The target is the UPF0102 protein G1C96_0045 from Bifidobacterium.

Target sequence: MDTITSAAFTPVSPPALDLAAIALARRELTPRQLGRAGEDYAAEWLIRRGWRIIDRNWRSRYGELDLVALDANREIVFVEVKTRRSTDQGSPQAAVDGRKQSNLRRAAMEWLLADEHHVPHRGTRFDVVAILMTPSGPQVTHIPGAF

Starting binder sequence: QEPDDDELDRLFLQLMDLISGTDSKDLRKLIKFIFDNADDFFSDRDYEKLFSMFRKILKGSDGKDSERGRRMERVFRRLLDVLREMDARRQQ

The predicted pose of the binder on its target:
């Protein structure tokens, strides 16, 4: 009796956060792939905290918005995600230089002014989510109002 | 990276926060026009027209005399002042 059930070979359907952690950890990733996997993990991490992800990887003439989210207080939050693997350089670099800050503010304005993005909100802000991949899993540092 | 550029960006975002939750499509259109044209010169006459349009839109709503309406006007006026200052420096 050689029965291969779909349950035995189908991935267990764990919470989306655990799947994102597996993707972030399980293969050699280029810097671009690591960044994308980090963005996916950050999105699920925020959803677990009750945030709603409104948009991802939104492109404007000023640059790309990694995540656009509505937090528990009904603020629109533009989240810049930074992901690193090694601890050799210390904690992940959370700083966003001034030119990047200006470009992100302008990209946010384009997002807010787009006809399809009339989302009622109590305010806007810019957060950084820094992810350090360690042997024990992702370590998240969330910096509200980073700039 | 100029201090005025940072202030301009923040003023736009403040204005969007202040109009959030209103149904004023006219304010959004005015702000969009200014944002889309912020890199171009506006004459002093143009700035007067933009402010006049802003006040007309506020007067057409019950918001003109509210605390929110006063804050919108202060932020909008500062926004135009910053743009005017930037225009003056570009001419030098």
């Amino acid at each position: 009796m050689d029965t291969i059930t779909s349950a035995a070979f189908t991935p267990v359907s764990p919470p989306a956060l655990d799947l994102a952690a597996i993707a972030l950890a399980r293969r050699e990733l280029t810097p671009r792939q690591l960044g994308r996997a980090g963005e996916d993990y950050a999105a699920e991490w925020l959803i677990r905290r009750g945030w709603r992800i409104i948009d991802r990887n939104w492109r404007s003439r000023y640059g790309e918005l990694d995540l656009v989210a509505l937090d528990a207080n009904r603020e629109i939050v533009f989240v810049e995600v930074k992901t690193r693997r090694s601890t050799d350089q210390g904690s992940p670099q959370a700083a966003v230089d001034g030119r990047k800050q200006s470009n992100l503010r302008r990209a946010a304005m384009e997002w807010l002014l787009a006809d399809e993005h009339h989302v009622p909100h109590r305010g806007t802000r810019f957060d950084v989510v820094a992810i350090l991949m360690t042997p024990s899993g992702p370590q998240v540092t969330h910096i509200p109002g980073a700039f | 990276q100029e201090p005025d550029d940072d202030e301009l960006d923040r003023l736009f975002l403040q204005l969007m926060d202040l109009i959030s939750g209103t149904d004023s499509k006219d304010l959004r259109k005015l702000i969009k026009f200014i944002f889309d044209n912020a890199d171009d010169f506006f004459s002093d006459r143009d700035y007067e027209k933009l402010f006049s349009m802003f006040r007309k839109i506020l007067k057409g709503s019950d918001g003109k005399d509210s605390e929110r309406g006063r804050r919108m006007e202060r932020v909008f006026r500062r926004l135009l002042d910053v743009l005017r200052e930037m225009d003056a420096r570009r001419q030098q």

All the structures and binding outcomes here are computed predictions, and none has been measured.

The first step is D9L+R28K+K32R+D36E. In the binder's first helix, D9 hydrogen-bonds to target S102, lies against R105 and forms a salt bridge with R106. In its second helix, R28 engages target L112 and H118, K32 rests on L113, and D36 pairs with R61. The variant's predicted affinity rises above that of the starting binder, making it the working design.

L9 now lies along target S102, R105 and R106, plausibly exploiting the aliphatic stems of the arginines. K28 bonds to the target backbone at L112 and A114, R32 adds a backbone bond to L113 and a salt bridge with D115, and E36 lets go of R61. Either L9 or R32 could account for the gain.

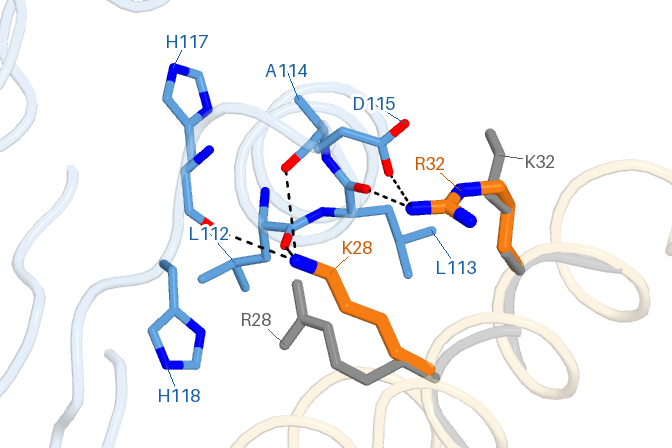
R28K and K32R beside target L112, L113, D115 and H118, with old side chains in gray, new ones in orange and target residues in blue. Each close-up shows one of several predicted models, with close polar atoms joined by dashes; the discussion ignores those that don't recur across predictions.

Next comes M16W+D23S+K28H+F35E. Binder M16, in the first helix, sits against target M109, L112 and L113, and F35, in the second, against R106, M109 and L113. K28 holds the target backbone, while loop residue D23 has no regular partner. Carrying these changes, the binder is predicted to interact far more weakly than the working design, and no reliable complex emerges. A bulky indole and a carboxylate may both be poor fits for this hydrophobic patch.

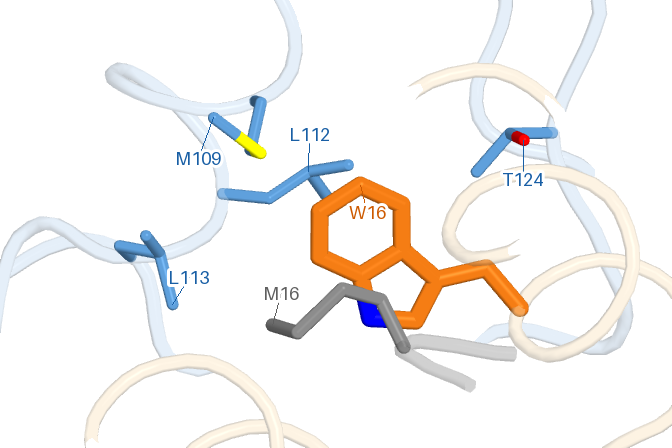
M16W with target M109, L112 and L113.

D23N+A38M+E85A changes two loop positions and one in the binder's fourth helix, none in lasting contact with the target. The set appears to improve predicted binding and is carried forward. N23 hydrogen-bonds to target H118, M38 grazes R106, and A85 stays out of contact. The new contacts at the margins may help, though the combination also removes negative charge.

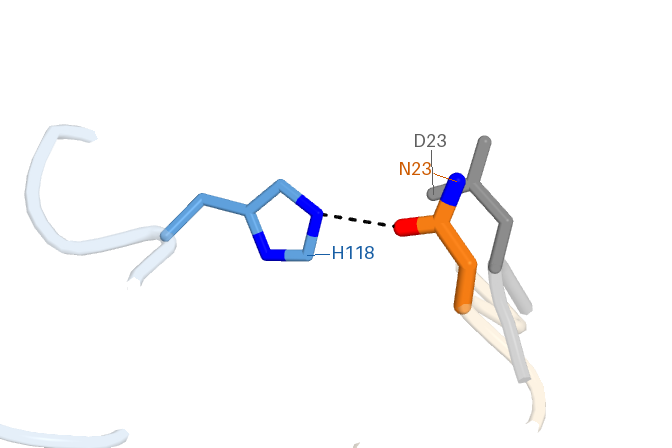
D23N with target H118.

In Q1N+D6Y+N23H+F35N, the binder's Q1 starts out brushing target G98 and R99, D6 pairs with R105, N23 bonds to H118, and F35 covers R106, M109, E110 and L113. Here predicted binding gets much worse, so the working design stands.

The binder shifts, with L9 sliding toward target M109 and F126 and D5 losing its salt bridge to R106. N1 is free, Y6 leans on target R105, H23 leans on H118, and N35 offers only backbone hydrogen bonding to Y62 and R106. Losing the phenyl ring's broad contact is a likely contributor.

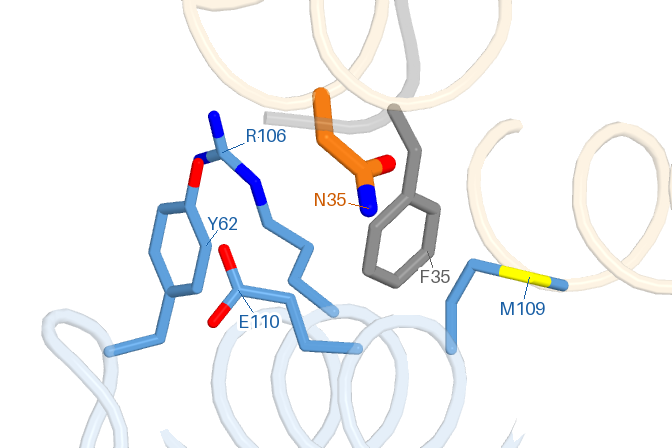
F35N with target Y62, R106, M109 and E110, the old binder laid onto the new pose.

M16I+K28P+I31M alters the binder methionine on the hydrophobic patch and two second-helix residues: K28, which touches target L112 and L113, and I31, which just reaches M109 and L113. The combination sharply weakens predicted affinity and is dropped. With no dependable model of the complex, I can only suggest that proline disturbs the helix and that branched isoleucine cannot follow methionine's path.

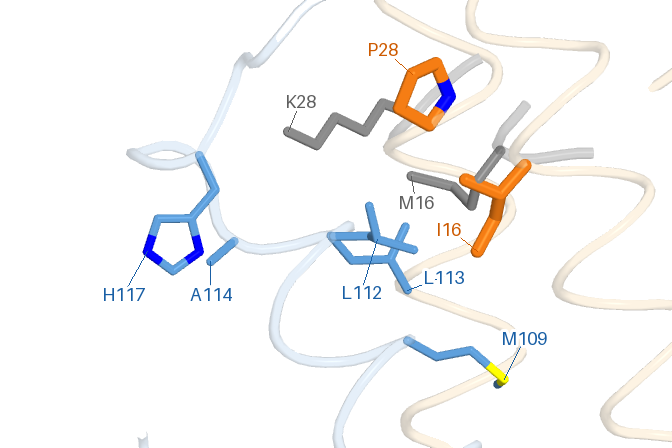
M16I and K28P near target M109, L112, L113 and A114.

Q1S+D5E+L9D concerns the binder's N-terminal end, where Q1 skims the target, D5 bonds to target S102 and R106, and L9 lies along S102, R105 and R106. This variant's predicted affinity sinks below that of the working design.

D9 recovers its original hydrogen bond and salt bridge, but E5 only grazes target R106 and S1 touches nothing. Binder K28 picks up a backbone bond to target H117. Neighboring carboxylates may be competing for the same arginine, which, with the first step, suggests that leucine suits position 9 better.

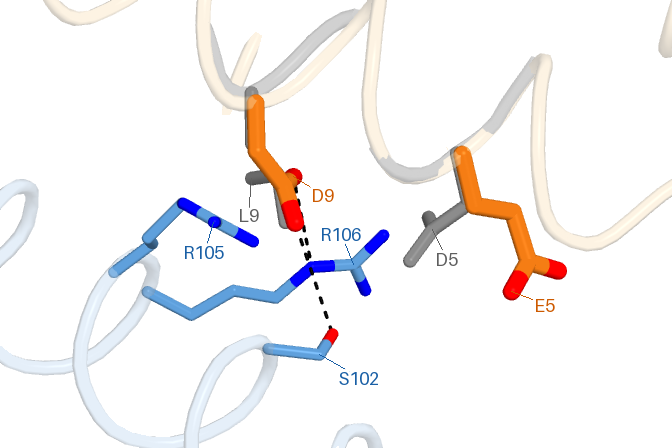
L9D and D5E with target S102, R105 and R106.

Then comes Q1S+R10L+E48Q+S66P. Besides the glancing Q1, only R10 is near the target, its positive charge close to that of target R105; binder E48 in the third helix and S66 in a loop make no contact. With these changes, the modelled interaction roughly matches that of the working design, which is retained. L10 settles against target R105, the other new residues stay clear, and binder F35 loses touch with target E110. Relieving the apparent repulsion brings no net benefit here.

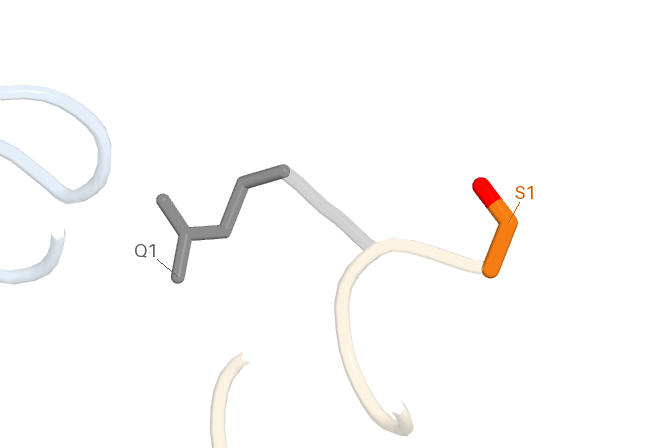
Q1S, with the old binder laid onto the new pose and no target residue close enough to draw.

G63L is a lone change at a binder loop glycine that does not engage the target. It appears to strengthen predicted binding and joins the working design. L63 makes no contact either. Elsewhere, binder S20 gains a hydrogen bond to target H121, and K28 loses its bond to the L112 backbone. An effect on the binder's own conformation is possible, but the contacts do not explain the gain.

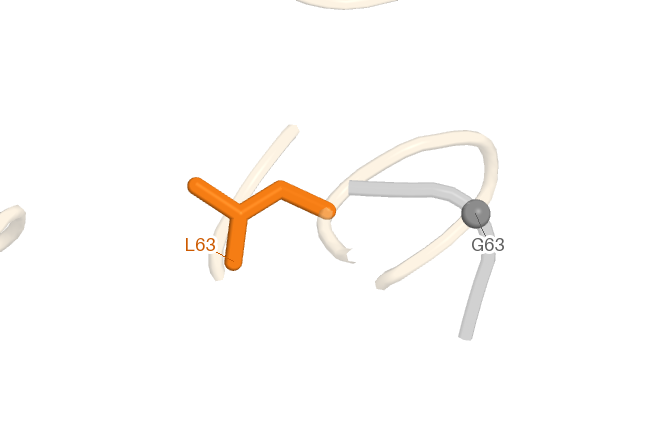
G63L, with the old binder laid onto the new pose and no target residue within drawing range.

D5E+D6T returns to the first helix, where binder D5 bonds to target S102 and R106 and D6 forms a salt bridge with R105. For this pair, predicted binding gets better, and both are kept.

E5 preserves the hydrogen bond and salt bridge, while T6 only brushes target R105, so the acid at position 6 is dispensable. Glutamate's extra reach may help. It engaged poorly when D9 was present, which suggests that its value depends on its neighbors.

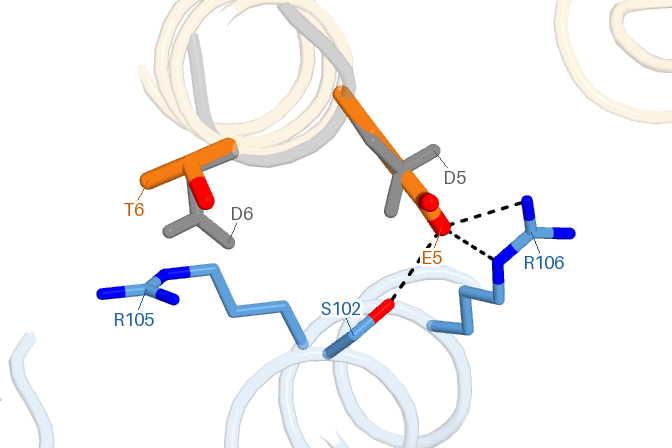
D5E and D6T with target S102, R105 and R106.

E5Y+F12Y+K28E+R32H replaces the binder's E5, partner to target S102 and R106; F12, which rests on M109; K28, which rests on L113; and R32, which holds L113 and D115. The set greatly weakens predicted affinity and is discarded. No trustworthy arrangement is found, but the changes remove the charges that paired with target R106 and D115, and introduce an acid that might repel D115.

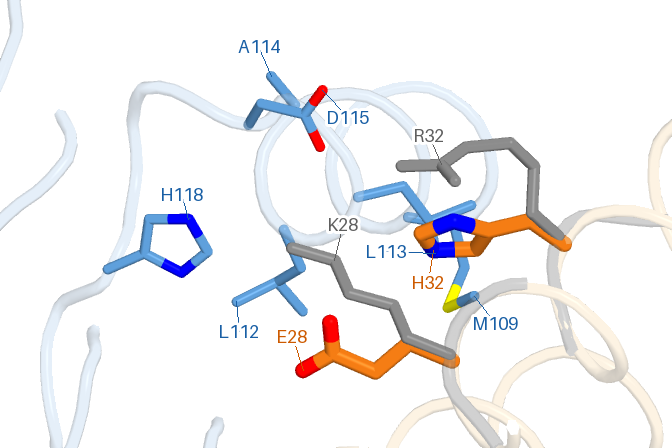
K28E and R32H near target L113, A114, D115 and H118, the variant laid onto the earlier design's pose.

R10Q+F12Y+M16H+R32W touches binder R10 beside target R105, F12 and M16 on the patch around M109, and R32 at L113 and D115. The variant's computed affinity falls far below that of the working design, and its placement is uncertain. Histidine and the tyrosine hydroxyl bring polarity to a greasy surface, and tryptophan cannot form arginine's salt bridge; any of these could contribute.

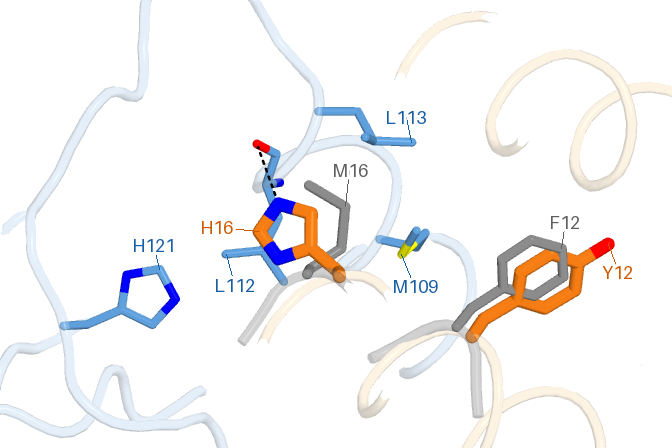
M16H and F12Y with target M109, L112, L113 and H121.

In M16L+S20Y+K28I+F35K, binder M16 and F35 begin on the hydrophobic patch, K28 on target L113, and loop residue S20 hydrogen-bonded to H121. Carrying these, the binder is expected to form a much weaker interaction than the working design.

L16 keeps methionine's partners, but the binder moves. Y20 spreads over target L112, H118 and H121, I28 disengages, and I34 comes to rest on L113. K35 takes up target L113 and D115, which R32 loses. Replacing the phenyl ring and enlarging the serine may have upset the fit, so leucine itself need not be at fault.

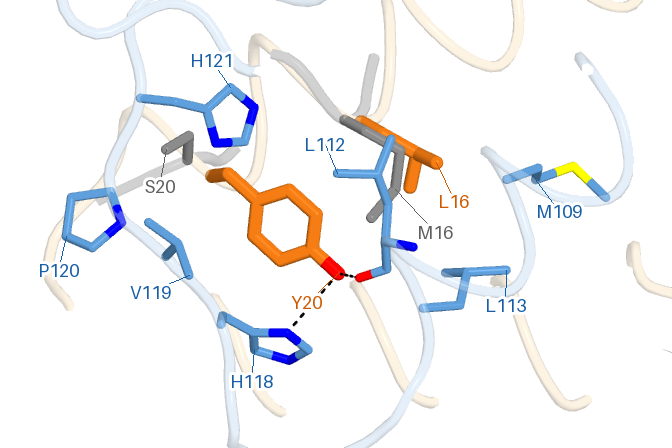
S20Y and M16L with target M109, L112, L113, H118 and H121.

E2K+F12M+R55K changes binder F12, which lies on target M109, along with E2 near the N-terminus and R55 in the third helix, both out of contact. It appears to have little effect on predicted binding and is not adopted. M12 still lies against target M109 and neither lysine finds a partner, suggesting that this contact can do without an aromatic ring.

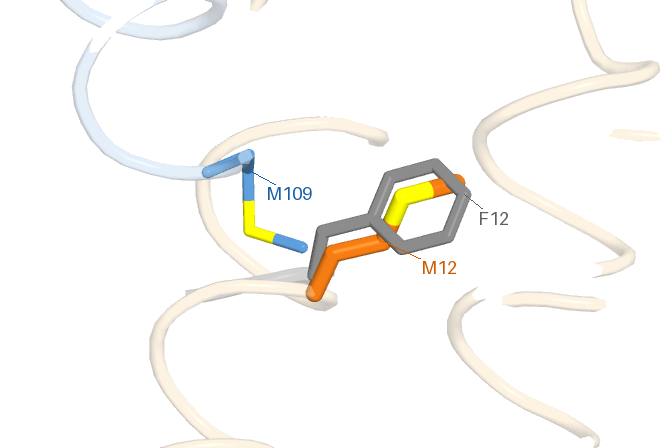
F12M with target M109.

E2K+F12M repeats the changes at the free E2 and at F12, the binder's contact with target M109, while leaving R55 alone. Predicted binding stays about where it was, as does the working design. M12 again meets target M109, and comparison with the previous step indicates that R55K makes little difference.

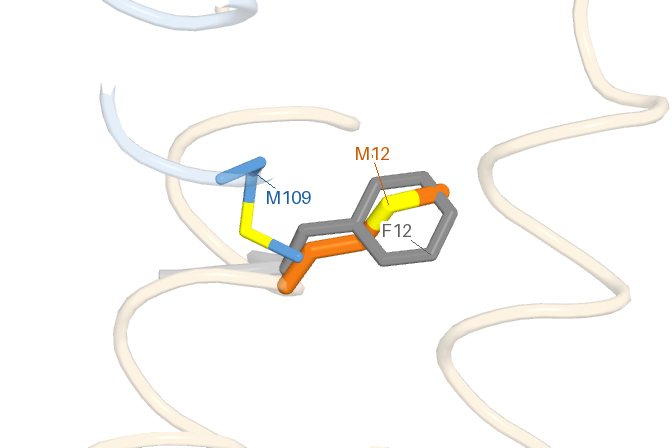
F12M beside target M109.

L9F+D17E+S20A+E36M acts on binder L9, against target R105 and R106; D17, which touches G123 and hydrogen-bonds to H121 and the T124 backbone; S20, also bonded to H121; and the unpartnered E36. These changes weaken predicted affinity considerably and are set aside.

F9 extends to target M109 and M36 reaches R61, but binder L13 loses target F126. E17 merely leans on target R122 and G123, and A20 skims V119 through H121. The lost hydrogen bonds are a plausible cause: glutamate keeps the charge but may be too long, and alanine has no hydroxyl.

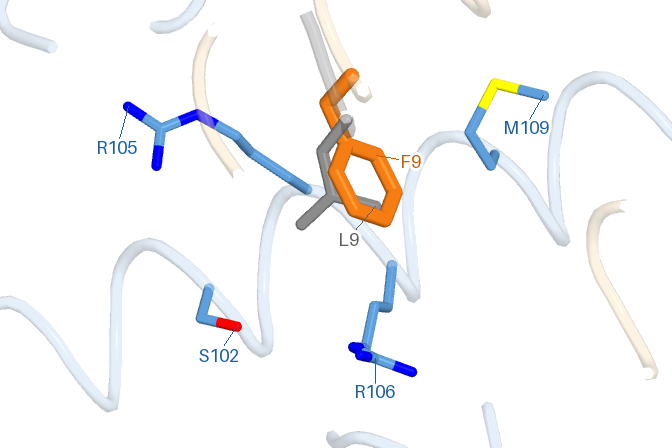
L9F with target S102, R105, R106 and M109.

R10N+T22V changes the binder arginine next to target R105 and a loop threonine with no stable contact. The variant's predicted affinity stays roughly level with that of the working design, which remains in place. N10 hydrogen-bonds to target R105, while binder D17 loses its bond to the T124 backbone. These may offset each other, or position 10 may simply matter little.

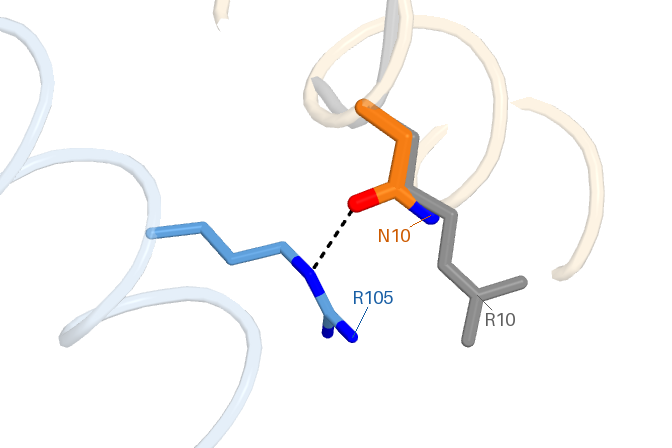
R10N with target R105.

E5A+M16Q+E36D involves binder E5, bonded to target S102 and R106, M16 on M109, L112 and L113, and the free E36. With these changes, the predicted interaction is far weaker than that of the working design, and no convincing complex forms. D36 only restores the starting residue, so suspicion falls on the lost acid at position 5 and the polar amide at 16.

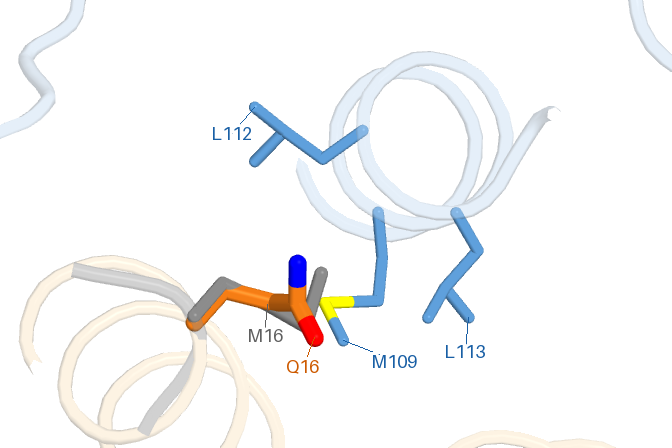
M16Q with target M109, L112 and L113.

F12L+M16K+D17F+F35W replaces binder F12, M16 and F35, which together cover target M109 and its surroundings, and D17, which bonds to H121 and T124. It appears to impair predicted binding severely and is not kept. The model cannot place the binder with confidence. A charge on the hydrophobic patch and the loss of aspartate's hydrogen bonds are both credible causes, and the leucine and tryptophan cannot be judged separately.

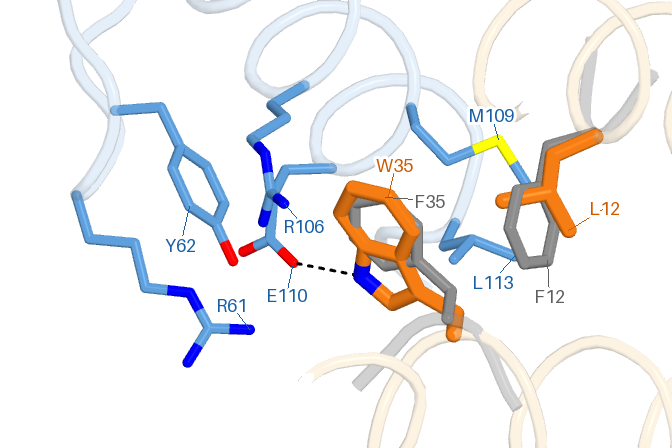
F35W and F12L with target Y62, R106, M109, E110 and L113.

The best design overall is the one reached with D5E+D6T. It carries D5E+D6T+D9L+D23N+R28K+K32R+D36E+A38M+G63L+E85A and is predicted to bind far better than the starting binder, with a confidently modelled interface.

Final binder sequence: QEPDETELLRLFLQLMDLISGTNSKDLKKLIRFIFENMDDFFSDRDYEKLFSMFRKILKGSDLKDSERGRRMERVFRRLLDVLRAMDARRQQ

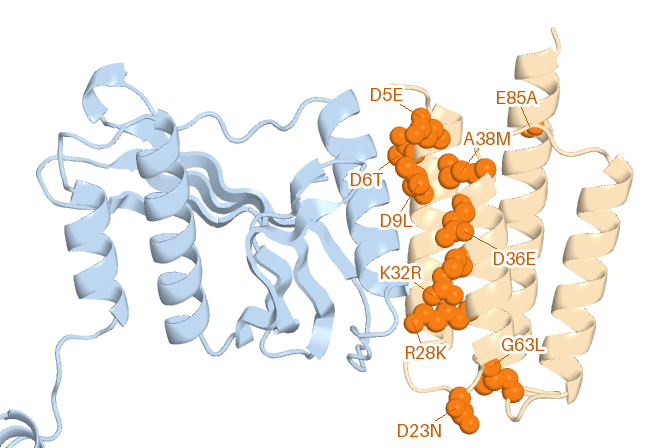
The whole final complex, with the target in pale blue, the binder in pale orange and the side chains that differ from the start as orange spheres.

The predictions favor a binder that covers the target's helical patch of M109, L112 and L113 with hydrophobic side chains, supplied by F12, L13, M16 and F35, with L13 also reaching target F126. Position 12 accepts methionine. M16 and F35 are best left alone, since every variant altering either fares much worse in the models, though always alongside other changes.

At the target's basic edge, the predictions favor leucine at binder position 9 along R105 and R106, with an acid at position 5 bonding to S102 and R106. Binder M38 and D39 also meet target R106 in the final model, while position 6 needs no acid and position 10 seems tolerant. Along the target's loop, they favor the short, polar D17 and S20 for bonding to H121 and T124, with K28 against L113 and R32 pairing with D115. The things to avoid appear to be polar, charged or oversized groups on the hydrophobic patch, crowded acids around target R106, and replacements that give up the loop's hydrogen bonds or the salt bridge to D115.